# Fitting a minibinder to an ascorbate-specific EIIA

How does a small helical protein grip a surface where grease and charge sit side by side? This site mixed leucines, isoleucines and a methionine with arginines and glutamates, so a binder had to cover nonpolar atoms without stranding charged ones. The target was the EIIA component of the ascorbate-specific PTS system from Bacillota. All structures and binding effects here came from computation, and none from measurement.

The target's sequence: MNNIIEDRNVAVNISAKDWREAIREAGALLVQSGCIDLAYIERMINAVEELGPYMVILPGLALAHAAPGPDVYKDAISLATLREPVKFNSAENDPVRVVLCLSCKDRESHIASLRRVATLLMEEDMVERLANAKTKEEILNLLQSE

The starting binder, 85 residues long: MSERQEAILDKFDKIAEKLEEKREELSGLPVKERMKALEKLFEEQVEGMKEVFNSPEDQELIDRLYNIFYFALMDPEEIKELKKE

Co-folded model of the target and the binder:
Amino acid sequence: MNNIIEDRNVAVNISAKDWREAIREAGALLVQSGCIDLAYIERMINAVEELGPYMVILPGLALAHAAPGPDVYKDAISLATLREPVKFNSAENDPVRVVLCLSCKDRESHIASLRRVATLLMEEDMVERLANAKTKEEILNLLQSE
Amino acid sequence: MSERQEAILDKFDKIAEKLEEKREELSGLPVKERMKALEKLFEEQVEGMKEVFNSPEDQELIDRLYNIFYFALMDPEEIKELKKE
């Protein structure tokens, strides 16, 4: 199996001042690769503003996503690691060091993409290994085992 | 990934499929009622899985995957209705 995340959708040690910027940076990778519209990023940010940090699902990790919609053009996943940890105000899982952004055209592709993400993240300490990677090549190597 | 880990992940895939079928079935209900039913189904399916995969290692993996699947499968915009009192 090749990488679940394309090379162009990986960014390492990015600077983000807050959770909004962290989501925008991870989402921007998918905008730049033609997978989503900017509206999708705004939907994710608005959801966090209304619900709180629902996307911070494991210690150190946010899985940014929104419901499928017309602002998604391709199923895709991006990964950004943060130079400095960012608080999303999650009681259990802050601070965030790794942001995945998931786009899916429909719910069936969403389920398939989720299995791929779960397979990656089920390995013990994977979030820490991703967060500590110094280069994109290290990230891509970690992703290849799945 | 071990065969046991793969079996657990396969069960989560099946749960995801059941949730989507149920969501469609309940599309006519108010959001809060639909979300309560989906959460109940998810909890019941995971609990059943824990009866089969009952070692401490299995339970820890199931709990980790629970977090990944639960929030990803529930629409963020609809979770708001479920969490309000």

Each step made a few swaps in the incumbent, the best binder up to that point.

## Helix 1 and the approach to helix 4

E20Y and I79L, applied to the starting design, yielded a far tighter predicted binder. On helix 1, E20 had formed a salt bridge with the target's R107. Tyrosine lay against target R107, H110 and I111 and hydrogen-bonded to H110, while the binder's E24 took over the salt bridge. On helix 4, L79 settled against target L51, which isoleucine had only grazed. Broader packing probably helped, though the credit could not be divided. This became the incumbent.

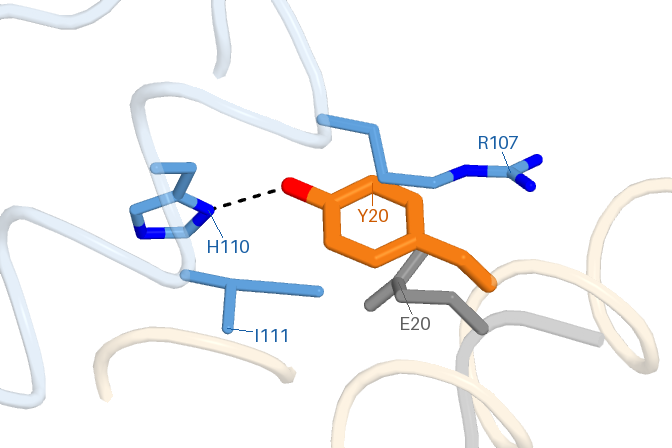
E20Y beside target R107, H110 and I111, with the old side chain gray, the new one orange and target residues blue. Dashes in these pictures mark polar contacts in a single prediction; only those that persist from model to model count as bonds in the text.

With F71H and K80R, predicted binding went down. On helix 3, F71 had rested on target Y54 and made a backbone hydrogen bond to target H65; the more polar histidine lost both and met target I57 instead. R80 added a salt bridge to target E50, but the pair was dropped.

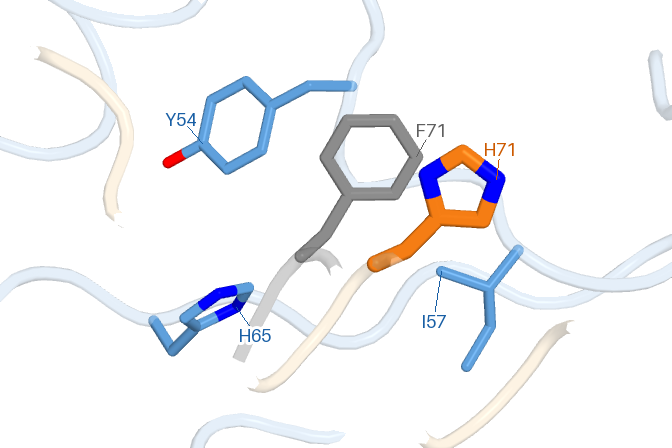
F71H with target Y54, I57 and H65.

Once L73T and P76E were present, the modelled hold loosened. The shorter, polar threonine nearly lost touch with target L114. Proline, on helix 4, had nestled against target Y54, H65 and A66, whereas glutamate sat near target E50, where repulsion plausibly added to the cost.

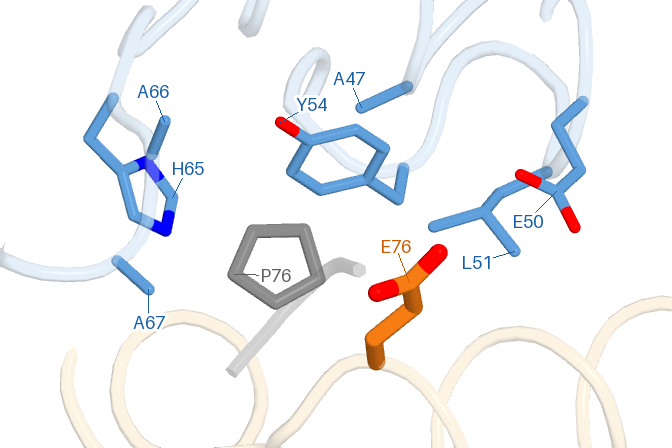
P76E with target residues including E50, L51, Y54 and H65.

Scoring placed Y20F with P76E below the incumbent in predicted binding. Lacking the hydroxyl, F20 kept target R107 and I111 but lost H110. E76 again gave up proline's contacts, this time touching target A47. Either swap could have been responsible.

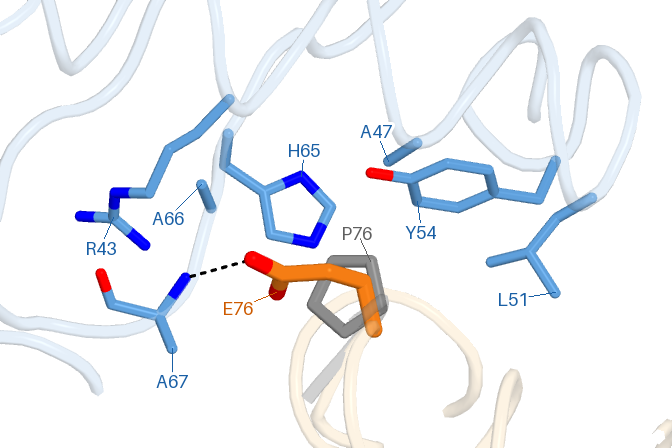
P76E with target residues including A47, Y54, H65 and A66.

When E6T, Y20Q and L79M were introduced, predicted binding declined. Position 6 still only skimmed target R115, and M79 still lay on target L51. The clearest change was Q20, which merely brushed the surface tyrosine had covered, suggesting that the ring's broad face mattered.

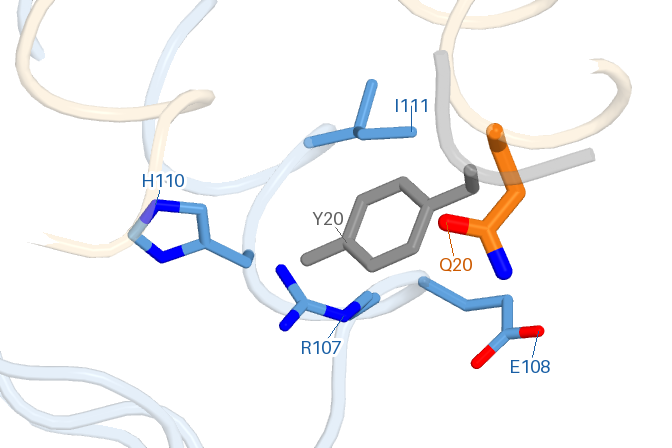
Y20Q with target R107, E108, H110 and I111.

## The target's arginines and neighboring surfaces

For D13V with M49V, predicted affinity showed no real departure from the incumbent, which stayed. V13 traded aspartate's salt bridge with target R115 for packing on the same residue, and the binder's E6 picked up a bridge, perhaps compensating. Position 49, on helix 2, had no lasting target contact either way.

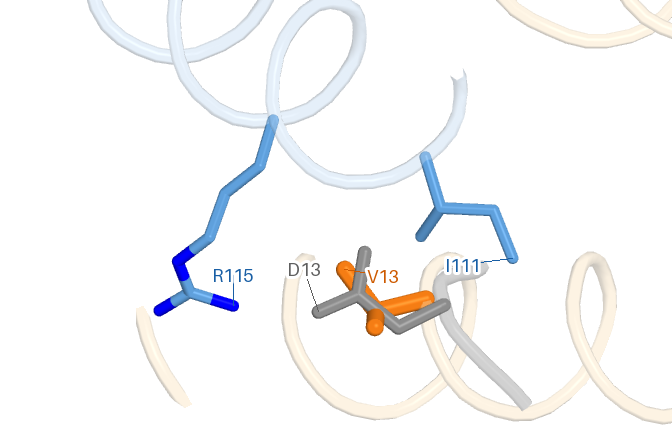
D13V with target I111 and R115.

Y20M and E77L yielded a far looser predicted binder. Flexible methionine reached target R107, E108 and I111 but missed H110. On helix 4, leucine could not replace E77's salt bridge with target R43 and found little to pack against. Both ends of this contact patch had been disturbed at once.

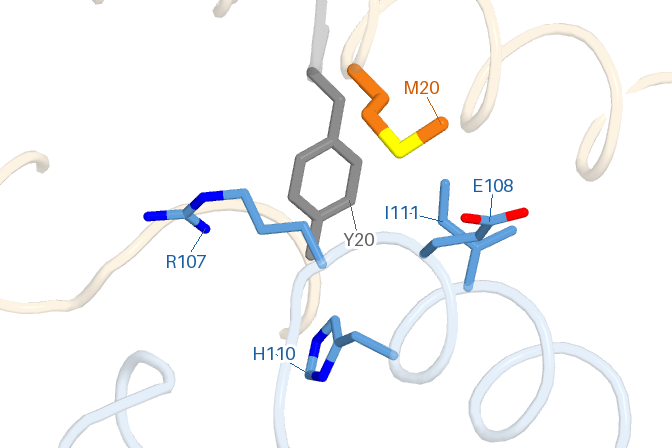
Y20M with target R107, E108, H110 and I111.

With L9F, R64Q and N67Q, predicted binding went down sharply. F9 covered more of the target helix from R115 to M122 than leucine had, while Q67 drifted from target I57. On helix 3, R64 had hydrogen-bonded to the target backbone from L121 through E124; glutamine only touched M122. Arginine's long reach and hydrogen-bond donors suit exposed carbonyls, so losing them was a likely cause.

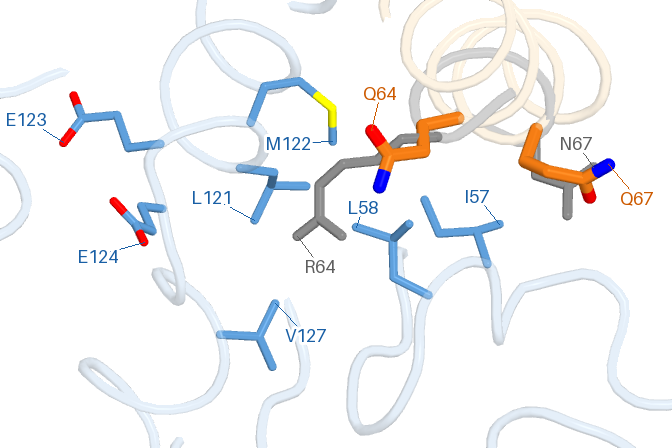
R64Q and N67Q with target I57, L58, L121 through E124, and V127.

Given D10E and K80R, the modelled hold loosened greatly, although both swaps preserved charge. The longer E10 lost aspartate's salt bridge with target R115. R80 bridged to target E50 but gave up lysine's packing on E50 and L51. Geometry may have mattered, but these contacts hardly explained so large a fall.

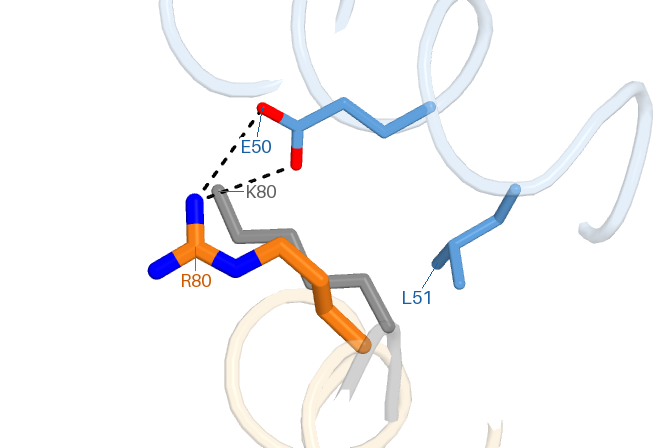
K80R with target E50 and L51.

N67H, L73V and E77I together fell below the incumbent in predicted binding. H67 scarcely reached target I57, V73 lost target L114, and I77 lost the bridge to target R43. Like threonine earlier, valine seemed too short to do leucine's job at position 73.

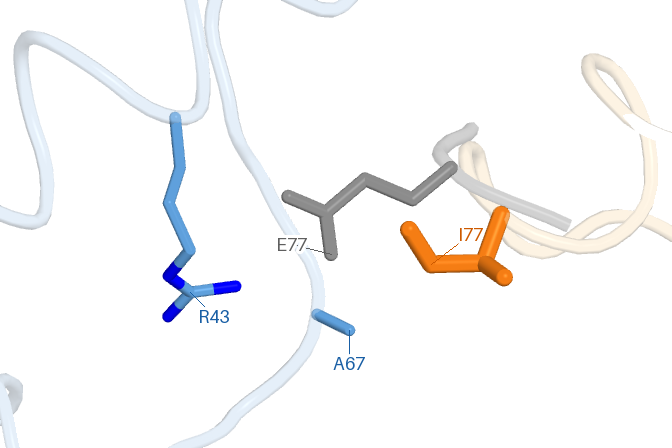
E77I with target R43 and A67.

When E6M and L9V went in, predicted binding declined steeply. M6, like the glutamate before it, only grazed target R115. The smaller V9 left target M122 for R115, and the binder's R64 lost its hydrogen bond to the M122 backbone. A weaker grip around that methionine was a plausible, if partial, explanation.

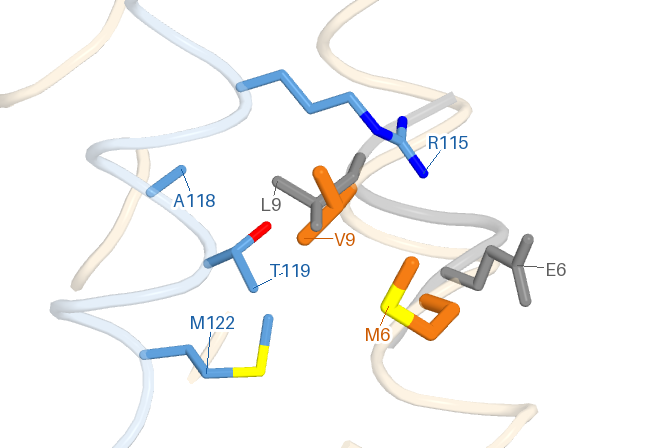
L9V and E6M with target R115, A118, T119 and M122.

## Helix 3 and the charged rim

For E24D with I68V, predicted affinity improved, making this the incumbent. D24 kept the salt bridge to target R107 with a shorter side chain. V68, on helix 3, stayed on target I57 but let go of L121, and the binder's L9 gained packing on target R115. The contacts offered no clear reason for the gain.

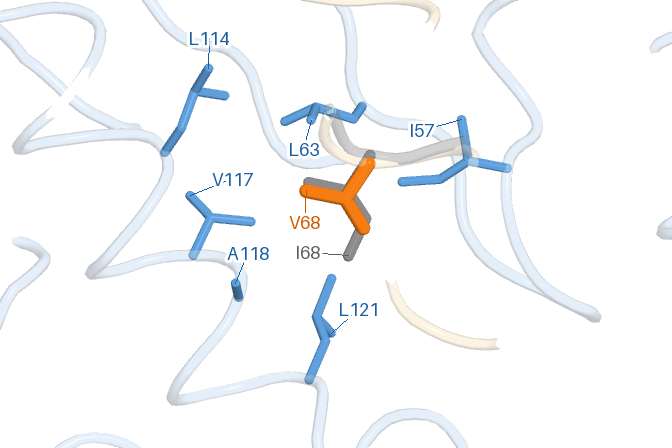
I68V with target residues including I57, A118 and L121.

E17H, E60R and P76K yielded a tighter predicted binder, and all were carried forward. H17 hydrogen-bonded to target E108 and packed on I111, which glutamate had only skimmed. R60 turned a repulsion with target E124 into a salt bridge. K76 gave up proline's contact with target Y54 but paired with target E50. Better charge matching probably helped, though no swap was tested alone. The binder's Y20 lost its hydrogen bond to target H110, so that bond appeared dispensable.

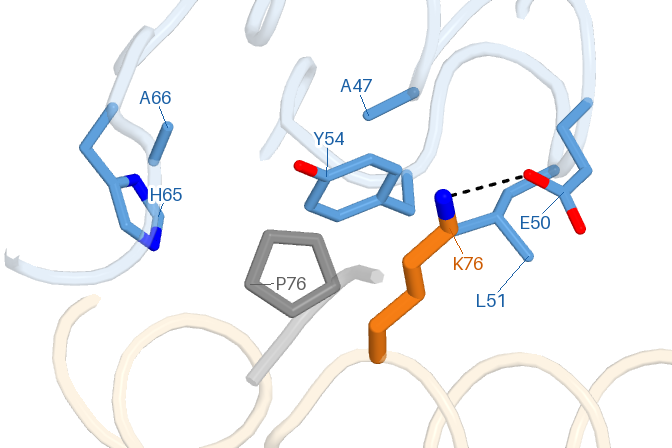
P76K with target residues including E50, L51 and Y54.

## Around the target's M122

With M1S and D13V, predicted binding stayed about the same, and the incumbent remained. Serine at the binder's N-terminus largely released target M122. V13 again packed on target R115 while the binder's E6 supplied a salt bridge, suggesting that this arginine could change partners.

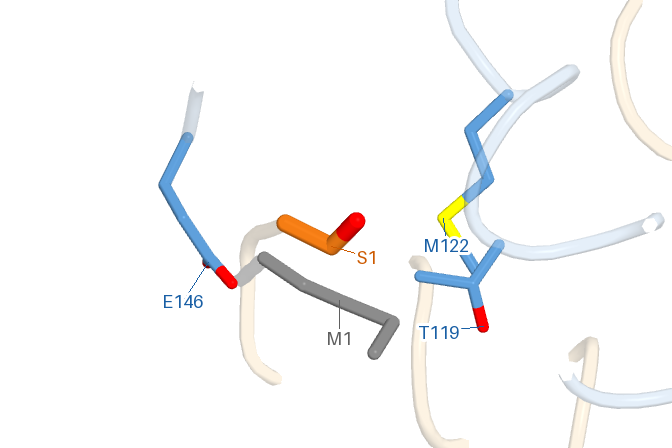
M1S with target T119, M122 and E146.

Once M1E, D24H and L61I were present, the modelled hold loosened. E1 lost target M122, while I61, on helix 3, kept it. H24 abandoned the salt bridge with target R107, and the binder's R60 lost its bridge to target E124. Since M1S had been tolerated, those broken charge pairs were the likelier explanation.

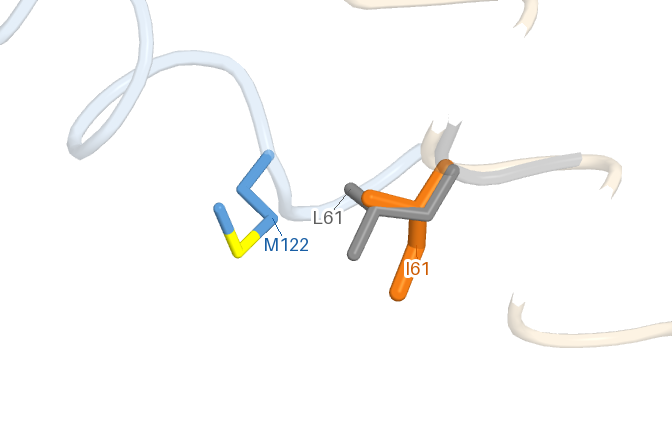
L61I with target M122.

Scoring put M1S with L65H about level with the incumbent in predicted binding, so neither was kept. S1 made no lasting contact. On helix 3, the binder's new histidine retained leucine's packing on target A118 and added M122, so this position apparently accepted a more polar ring.

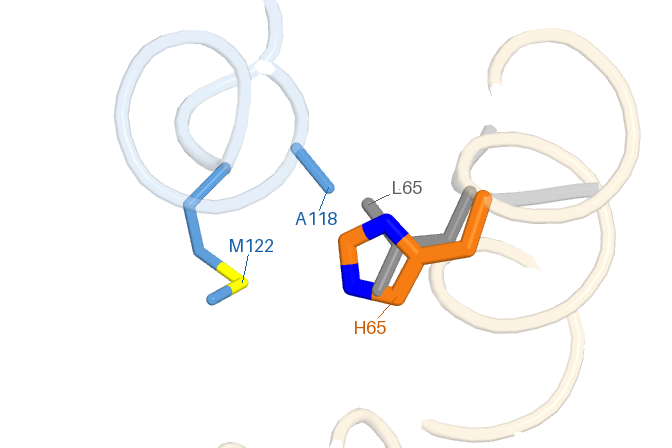
L65H with target A118 and M122.

## What this surface wants

The best design carried E17H, E20Y, E24D, E60R, I68V, P76K and I79L. It was predicted to bind far better than the start, with a confidently modelled interface.

Its sequence: MSERQEAILDKFDKIAHKLYEKRDELSGLPVKERMKALEKLFEEQVEGMKEVFNSPEDQRLIDRLYNVFYFALMDKEELKELKKE

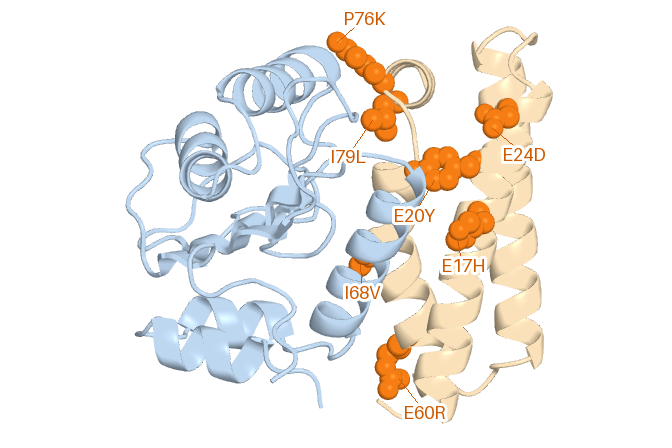
The final complex, with the target pale blue, the binder pale orange and side chains that differ from the start as orange spheres.

The predictions favored a nonpolar center with matched charges around it, although every swap was judged in company. On helix 1, they favored leucine at 9 against target M122, histidine at 17 near target E108, tyrosine at 20 over target R107 and I111, and aspartates at 10 and 24 facing target R115 and R107.

On helix 3, they favored arginine at 60 for target E124, arginine at 64 for the target backbone nearby, valine at 68 on target I57 and leucine at 73 on target L114. Binder F69 and A72, never varied, also covered L114. On helix 4, they favored lysines at 76 and 80 beside target E50, and leucine at 79 on target L51.

Binder positions 1, 13 and 65 looked tolerant. The predictions argued against shortening the leucines at 9 and 73, replacing Y20 or R64, removing the acid at 24, or putting an acid at 76, an arginine at 80 or a hydrophobic side chain in place of E77.